# Nanobody design against a Macrococcus YdcF family protein

Target, a YdcF family protein from Macrococcus (possibly a single domain): MRNNYLSEFIFIEHIPEPADIILIPGSTEIALAKKALELYRKRYADCILISGGYNKKLAYKQTEAGFLAEYLYENGISPSAIYLDHFAQNTQQNAEFSKNICNKNNLGIKKVIIICKNYHAKRVILSYQKYFCNDCKFIIIPVVDSRNISKSTWESTDKGKALVYSEIEKIKKYFNQYPNC

Starting nanobody, numbered sequentially along the chain: QVQLVESGGGSVQAGGSLRLSCAASGQKFKFRLYGWFRQAPGKEREGVAALDTESGSTYYADSVKGRFTVSLDNAKNTVYLQMNSLKPEDTALYYCAAFYTPTEYPLEPIVYSYWGQGTQVTVSA

The predicted pose of the binder on its target:
């Protein structure tokens, strides 16, 4: 049995369209910031919110949010367009703290772009749906990270299989959702 | 390239004063936050003082309140730390830091992206 249903369950991708905000569940993956820059310059959103806290992989001991934001500032995105959460330590907190920042700043959110690592897409959607409104439209724009895992290649390596199966187990555990055959 | 260059460090007797300067250049935008941090040998870097450039709010560690004052010269993009009534326990390498966005935790080093090289302050008994 080929894992086409697992691929379709995990690797969600949409076509970009104008939205109220770009949301980024942070990591040390610079491709997230590069995609955000591209979409911002193309006018898909007027503001960007990056969520992500401490990460030992960062040489200057900055947050994931700060790290990704630095790329955007250095490429000319005004600080007035960027909101940061420095404290989230997991995907659920990325979603929760991002919603709290939107509320604090009176951002009316009905349509969101979420830029995330491609194999993370399903769990990111489920986490963000928990905190953002039920009638919000989520537009998922995945990136390929430095591990170079993709929808078409994940089964070809032990690392790719491990990552995808790990995401499936987390989705079962935290959201009681299962891929369909 | 963003550069933060500290100056004004040196040696002083207990009870004396020093004024540290941090000149900022190369930023794409006006910094929202400036912070002063210090690190003694074998210890973690700790927040000393911070300034929000938009609101004018200042923040101080309890150990320096009433003795240290942070200020900004907008025309020169230079932040200052006036250190009065210095104690031997103030001996450390002092760092300037900056960032573009506000935070509820301006004395936490992890929230800053831009750092200077540091200037040594030594206070003798």
């Amino acid at each position: 049995m080929r894992n086409n249903y697992l691929s379709e369950f995990i690797f969600i991708e949409h076509i970009p369209e104008p939205a109220d905000i770009i949301l980024i569940p942070g990591s040390t993956e610079i491709a997230l910031a590069k995609k955000a820059l591209e979409l911002y310059r193309k006018r898909y959103a007027d503001c960007i919110l990056i969520s992500g806290g401490y990460n030992k992989k960062l040489a200057y001991k900055q947050t994931e949010a700060g790290f990704l934001a630095e790329y955007l500032y250095e490429n000319g995105i005004s600080p007035s367009a960027i909101y940061l959460d420095h404290f989230a330590q997991n995907t659920q907190q990325n979603a929760e703290f991002s919603k709290n920042i939107c509320n604090k700043n009176n951002l009316g959110i009905k349509k969101v772009i979420i830029i995330c690592k491609n194999y993370h897409a399903k769990r990111v959607i489920l986490s963000y749906q928990k905190y953002f409104c039920n009638d919000c439209k989520f537009i998922i724009i995945p990136v390929v990270d430095s591990r170079n895992i993709s929808k078409s290649t994940w089964e070809s390596t032990d690392k790719g299989k491990a990552l995808v199966y790990s995401e499936i187990e987390k989705i079962k555990k935290y959201f009681n959702q299962y891929p369909n055959c | 390239q963003v550069q933060l260059v500290e100056s004004g460090g040196g040696s002083v007797q207990a009870g004396g004063s020093l004024r540290l300067s941090c000149a900022a250049s190369g930023q794409k935008f006006k910094f929202r936050l400036y912070g002063w941090f210090r690190q003694a040998p074998g210890k973690e870097r700790e927040g000393v003082a911070a300034l929000d450039t938009e609101s004018g709010s200042t923040y101080y560690a309890d150990s320096v309140k009433g003795r240290f004052t942070v200020s900004l010269d907008n025309a020169k993009n230079t932040v200052y730390l006036q250190m009065n009534s210095l104690k031997p326990e103030d001996t450390a390498l002092y760092y300037c830091a900056a960032f573009y966005t506000p935070t509820e935790y301006p004395l936490e080093p992890i929230v800053y992206s831009y750092w200077g090289q540091g200037t040594q302050v030594t206070v003798s008994a």

All structures and outcomes described here were computed rather than measured.

The site combined a target helix bearing Glu70, Tyr73 and Glu74, the stretch from Gly76 to Pro79, and a patch around Tyr54, Thr63, His86 and Phe87. The nanobody met the first two with CDR1, while CDR3 ran from the helix across the patch and reached target Lys104. Each design edited the nanobody's parent sequence, the best found up to that point.

## CDR1 and the span of CDR3

The first design was Phe29→Tyr + Val111→Thr. Phe29 in CDR1 lay across target Tyr73, Gly76, Ile77, Ser78 and Pro79, and Val111 in CDR3 touched target His86. Computed binding went down. Tyr29 hydrogen-bonded to the Gly76 backbone but left Ile77, Thr111 only grazed His86, and nanobody Ser113 and Tyr114 lost hydrogen bonds. Either added hydroxyl may have disturbed a close fit.

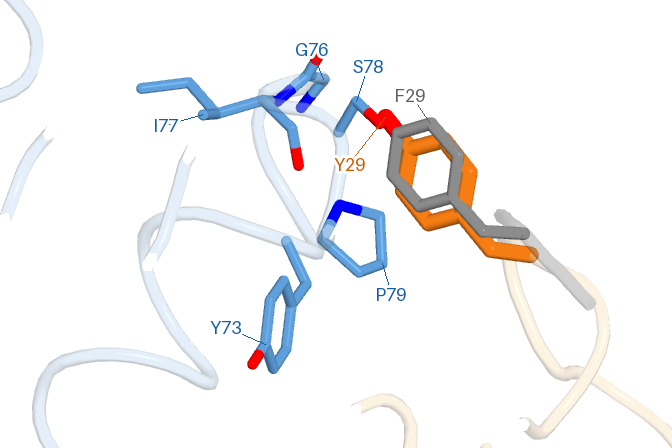
Phe29→Tyr beside target Tyr73 and Gly76 to Pro79, with the old side chain gray, the new one orange and target residues blue. The close-ups each come from a single predicted structure, whose polar contacts are dashed; the text goes by what most predictions agree on, which may be fewer bonds.

Glu104→Asp shortened the CDR3 residue that formed a salt bridge with target Lys104. Predicted affinity was essentially unchanged, and the parent sequence stayed. The bridge survived, probably because the flexible lysine could reach either acid.

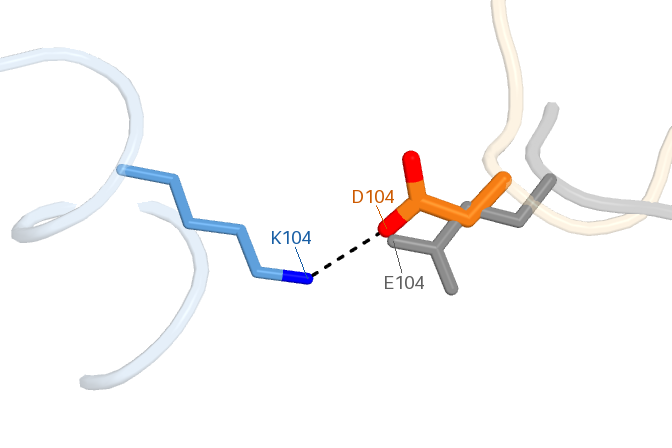
Glu104→Asp with target Lys104.

Leu33→Tyr + Ser113→Asn changed a CDR1 residue with no steady target contact and a CDR3 residue hydrogen-bonded to target Gln62. The calculation favored the pair, which became the parent sequence. Tyr33 stayed off the target, while Asn113 bonded to the backbone of target Gly66. Nanobody Arg45 gained contact with target Tyr60 and Ile110 with Phe87, while Phe99 left Tyr73 and Leu84. The nanobody may have settled differently, but neither edit could be credited alone.

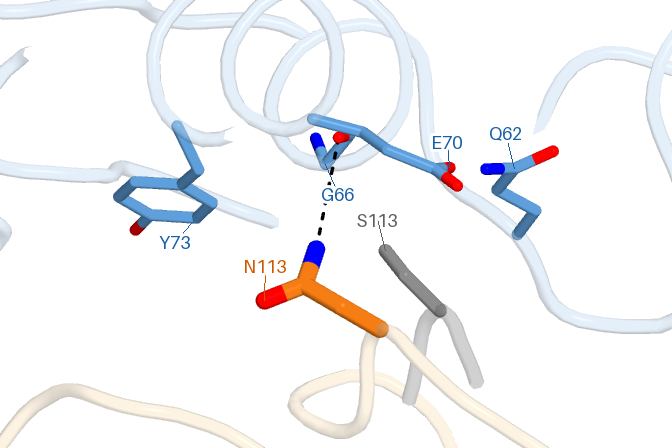
Ser113→Asn among target Gln62, Gly66, Glu70 and Tyr73.

Phe99→Thr replaced a CDR3 ring that now had no stable contact with the target. Predicted affinity increased, and the edit was carried forward. Thr99 made no steady contact either, but nearby Thr101 reached target Leu84. Removing bulk perhaps let the loop sit closer.

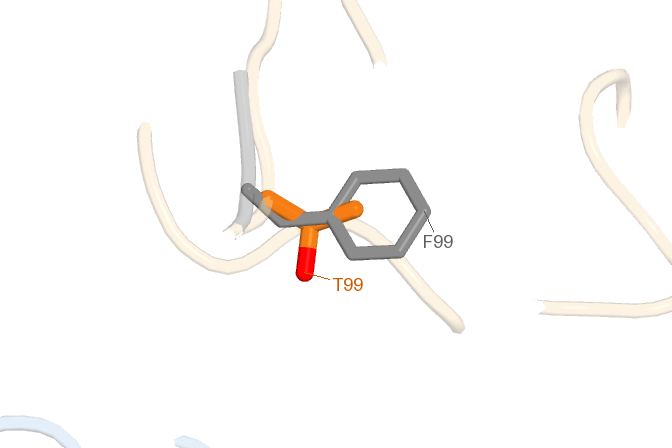
Phe99→Thr, with no target residue near enough to be drawn.

## The Glu70 helix and His86

Tyr114→Trp enlarged the CDR3 ring resting against target Glu70. Computed binding held about level, so Tyr114 remained. The indole touched both Glu70 and Tyr73, suggesting room for a larger ring but little reward for it.

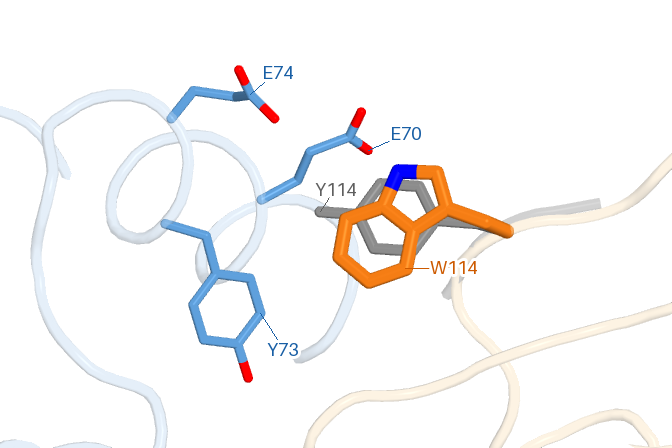
Tyr114→Trp beside target Glu70, Tyr73 and Glu74.

Val111→Tyr + Tyr114→Met altered the residues facing target His86 and Glu70, respectively. This design was disfavored by the calculation. Tyr111 reached Phe87 as well as His86, but Met114 scarcely met Glu70. Nanobody Thr101 and Tyr105 lost their contacts, and Ile110 lost its backbone hydrogen bond to His86. Crowding at 111 or the missing ring at 114 could have been responsible.

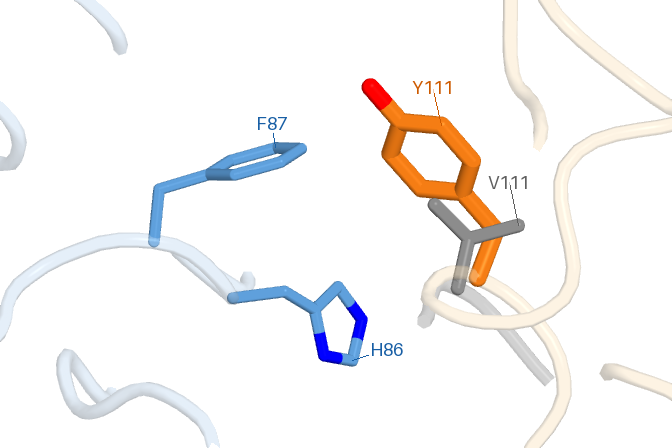
Val111→Tyr with target His86 and Phe87.

## Around Pro79 and the Tyr54 patch

Phe29→Asp put a charge in place of the ring spanning target Tyr73 and Gly76 to Pro79. Computed binding went down sharply. Asp29 kept only Pro79, and new contacts from nanobody Val111 and Tyr114 did not compensate. A short acid was probably unable to cover this broad, uncharged surface.

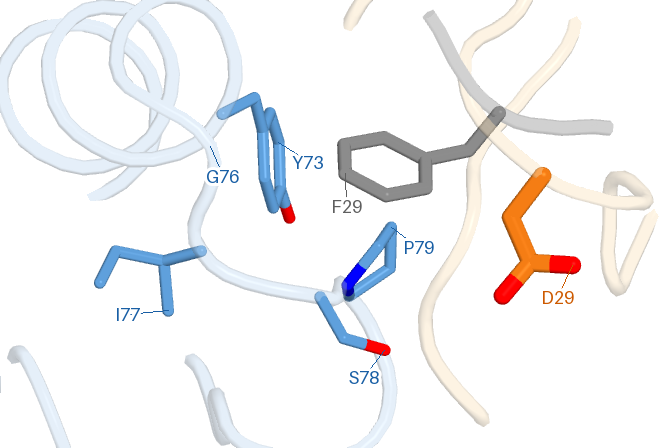
Phe29→Asp beside target Tyr73 and Gly76 to Pro79.

Tyr100→Val + Ile110→Thr shrank two CDR3 residues. Tyr100 touched target Tyr73 and Pro79, while Ile110 lay against Tyr54, Thr63, His86 and Phe87, with backbone hydrogen bonds involving Tyr54 and His86. Predicted affinity decreased greatly. Val100 kept its partners, whereas Thr110 retained only Thr63 and the His86 bond. Lost nonpolar surface at either position was a plausible cause.

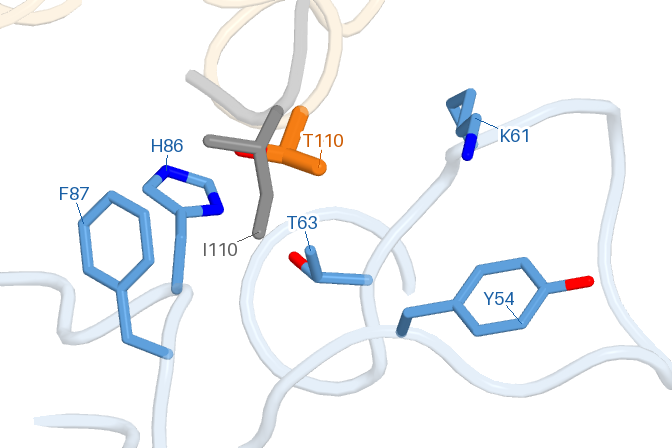
Ile110→Thr among target Tyr54, Lys61, Thr63, His86 and Phe87.

Phe29→Leu offered an aliphatic side chain to the target surface from Tyr73 to Pro79 that the ring had covered. The calculation strongly disfavored it. Like aspartate, leucine touched only Pro79, although nanobody Thr101 gained a hydrogen bond to Tyr73. Hydrophobicity alone seemed insufficient without the ring's flat shape and reach.

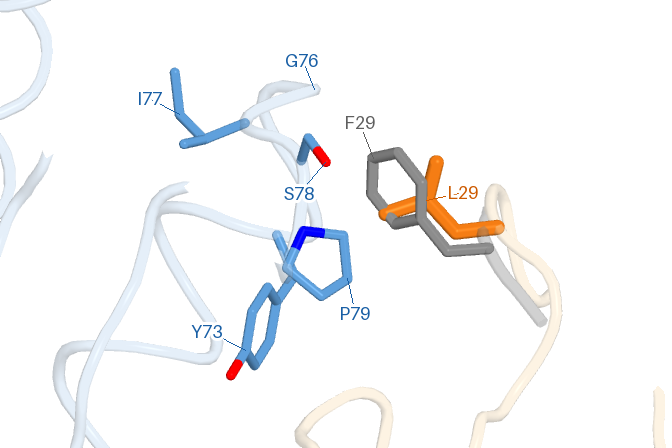
Phe29→Leu beside target Tyr73 and Gly76 to Pro79.

Tyr100→Phe removed the hydroxyl from the ring touching target Tyr73 and Pro79. Predicted affinity stayed about the same, and the parent sequence was retained. Phe100 preserved those contacts, so the hydroxyl appeared dispensable.

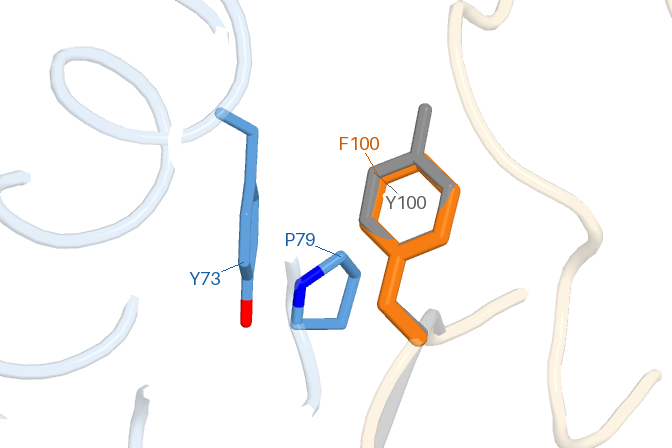
Tyr100→Phe with target Tyr73 and Pro79.

## From His86 and Phe87 across the helix

Val111→Gln + Tyr114→Pro revisited the contacts with target His86 and Glu70. Computed binding went far down. Gln111 still touched His86, but Pro114 made no lasting contact, and nanobody Tyr105 left Phe87. Proline removed the ring's broad face and may have strained the backbone, though glutamine's share was unknown.

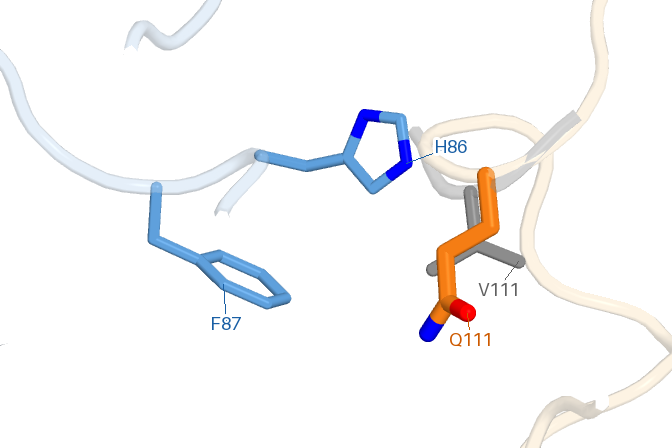
Val111→Gln with target His86 and Phe87.

Phe29→Pro + Ile110→Leu changed both the ring beside target Tyr73 to Pro79 and the side chain against Tyr54, Thr63, His86 and Phe87. Predicted affinity decreased steeply. Pro29 held only Pro79, and neighboring Lys28 left target Glu74. Leu110 kept Thr63, Phe87 and the backbone bond to His86 but lost Tyr54. Given the earlier single edits at 29, losing that ring could have sufficed, leaving leucine's effect uncertain.

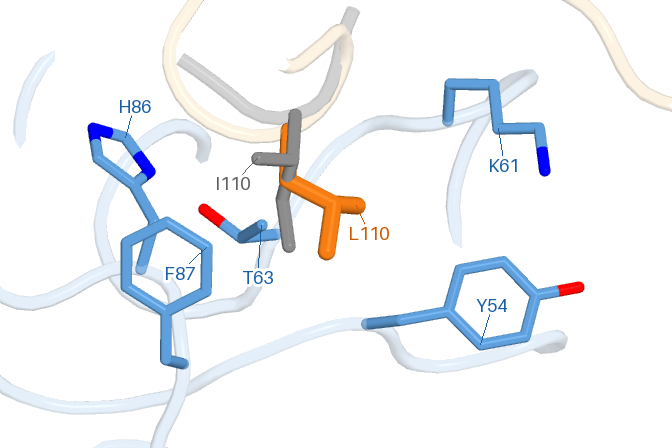
Ile110→Leu among target Tyr54, Lys61, Thr63, His86 and Phe87.

Lys28→Arg + Asn113→Val changed a CDR1 residue touching target Glu74 and the CDR3 residue bonded to the Gly66 backbone. Computed binding went up, making this the parent sequence. Arg28 added a hydrogen bond to the Glu74 backbone, while Val113 stayed against Gly66 without one. Nanobody Gln39 gained a hydrogen bond to target Tyr60, and Tyr114 reached Tyr73. Arginine's extra donors or valine's fit against the exposed helix backbone may have helped, but the edits were not separated.

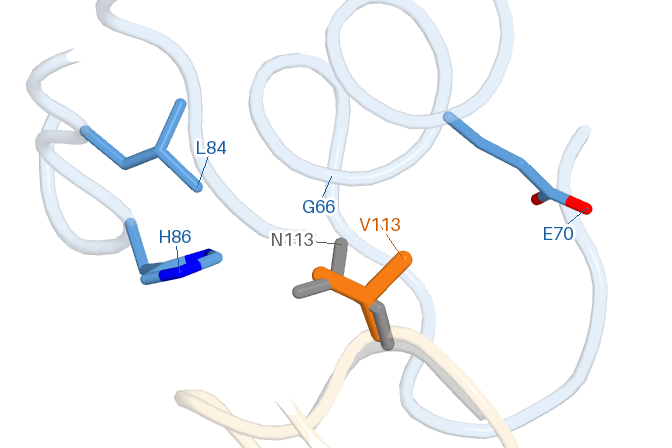
Asn113→Val among target Gly66, Glu70, Leu84 and His86.

## The rings around Tyr73

Tyr114→Asn replaced the ring now lying against target Glu70 and Tyr73. It was heavily disfavored by the calculation. Asn114 hydrogen-bonded to Glu70 but lost Tyr73, while nanobody Thr101 and Pro109 left target Leu84 and Lys61. Since tryptophan had been tolerated, aromatic coverage probably mattered more than a polar bond.

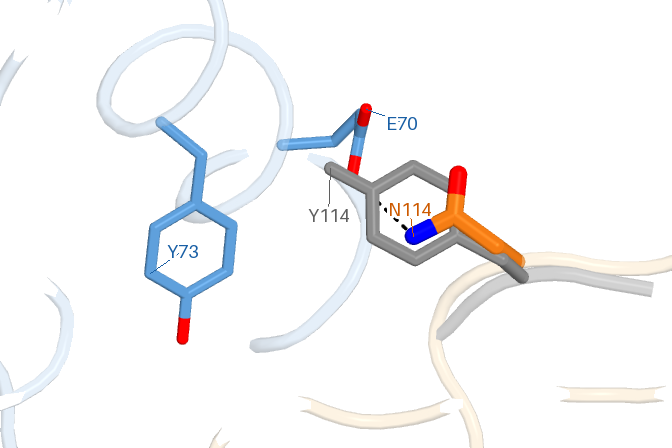
Tyr114→Asn with target Glu70 and Tyr73.

Phe29→Leu + Tyr100→Gln removed both rings that shared target Tyr73 and Pro79. Predicted affinity decreased markedly. The modelled complex was too uncertain for contacts to be read. Leu29 had already been costly alone, so little could be learned about glutamine.

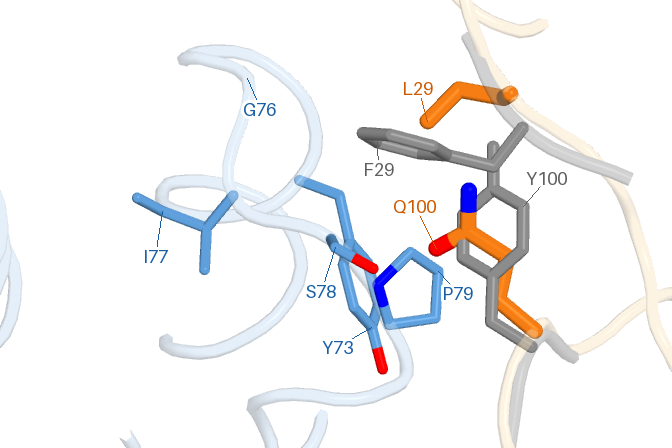
Phe29→Leu + Tyr100→Gln near target Tyr73 and Gly76 to Pro79.

Tyr100→Val changed only the CDR3 ring against target Tyr73 and Pro79. Computed binding went down substantially. Val100 still touched both, but nanobody Thr101 lost Leu84 and Tyr114 lost Tyr73. As phenylalanine had been tolerated, the ring likely supplied surface and supported neighboring contacts. This edit could also have explained the earlier drop when paired with Ile110→Thr.

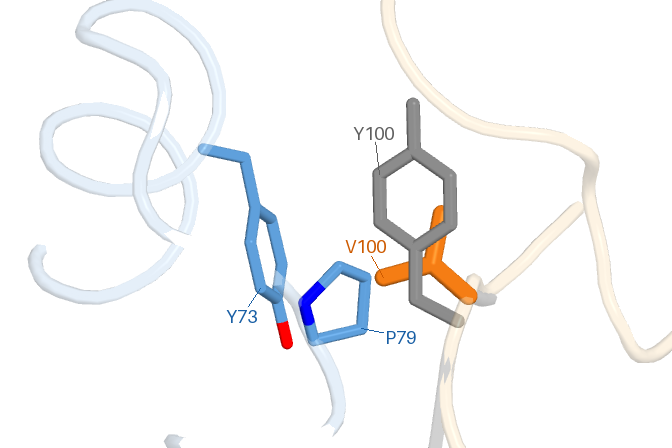
Tyr100→Val with target Tyr73 and Pro79.

## The interface as a whole

The best design carried Lys28→Arg + Leu33→Tyr + Phe99→Thr + Ser113→Val. Its predicted affinity was far above that of the start, and its interface was modelled with confidence.

Final sequence: QVQLVESGGGSVQAGGSLRLSCAASGQRFKFRYYGWFRQAPGKEREGVAALDTESGSTYYADSVKGRFTVSLDNAKNTVYLQMNSLKPEDTALYYCAATYTPTEYPLEPIVYVYWGQGTQVTVSA

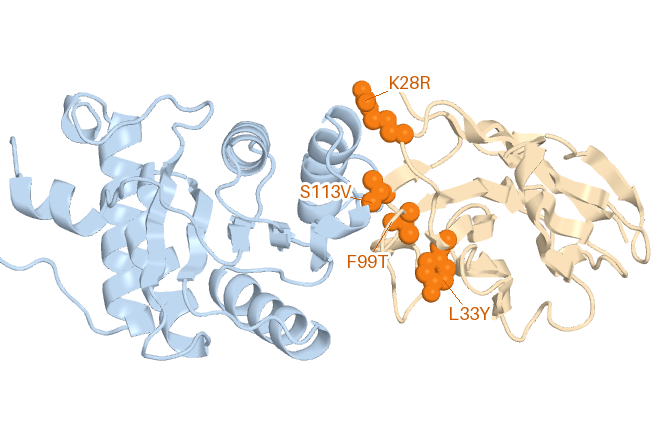
The final complex, with the target pale blue, the nanobody pale orange and side chains that differ from the start as orange spheres.

The predictions favored aromatic rings around target Tyr73: Phe at nanobody position 29, Tyr or Phe at 100, and Tyr or Trp at 114. They favored Thr over Phe at 99, away from the target, and accepted either acid at 104 opposite target Lys104. Arg28, Tyr33 and Val113 were favored only within paired edits.

Ile110 and Val111 remained the preferred nonpolar cover for the target's His86 patch, though their replacements were never tested alone. Framework Gln39, Glu44 and Arg45 met target Tyr60, and Glu44 formed a salt bridge with Lys61, but these positions went unedited. Above all, the predictions argued against trading the rings at 29, 100 or 114 for smaller aliphatic or polar side chains, even where a new hydrogen bond formed.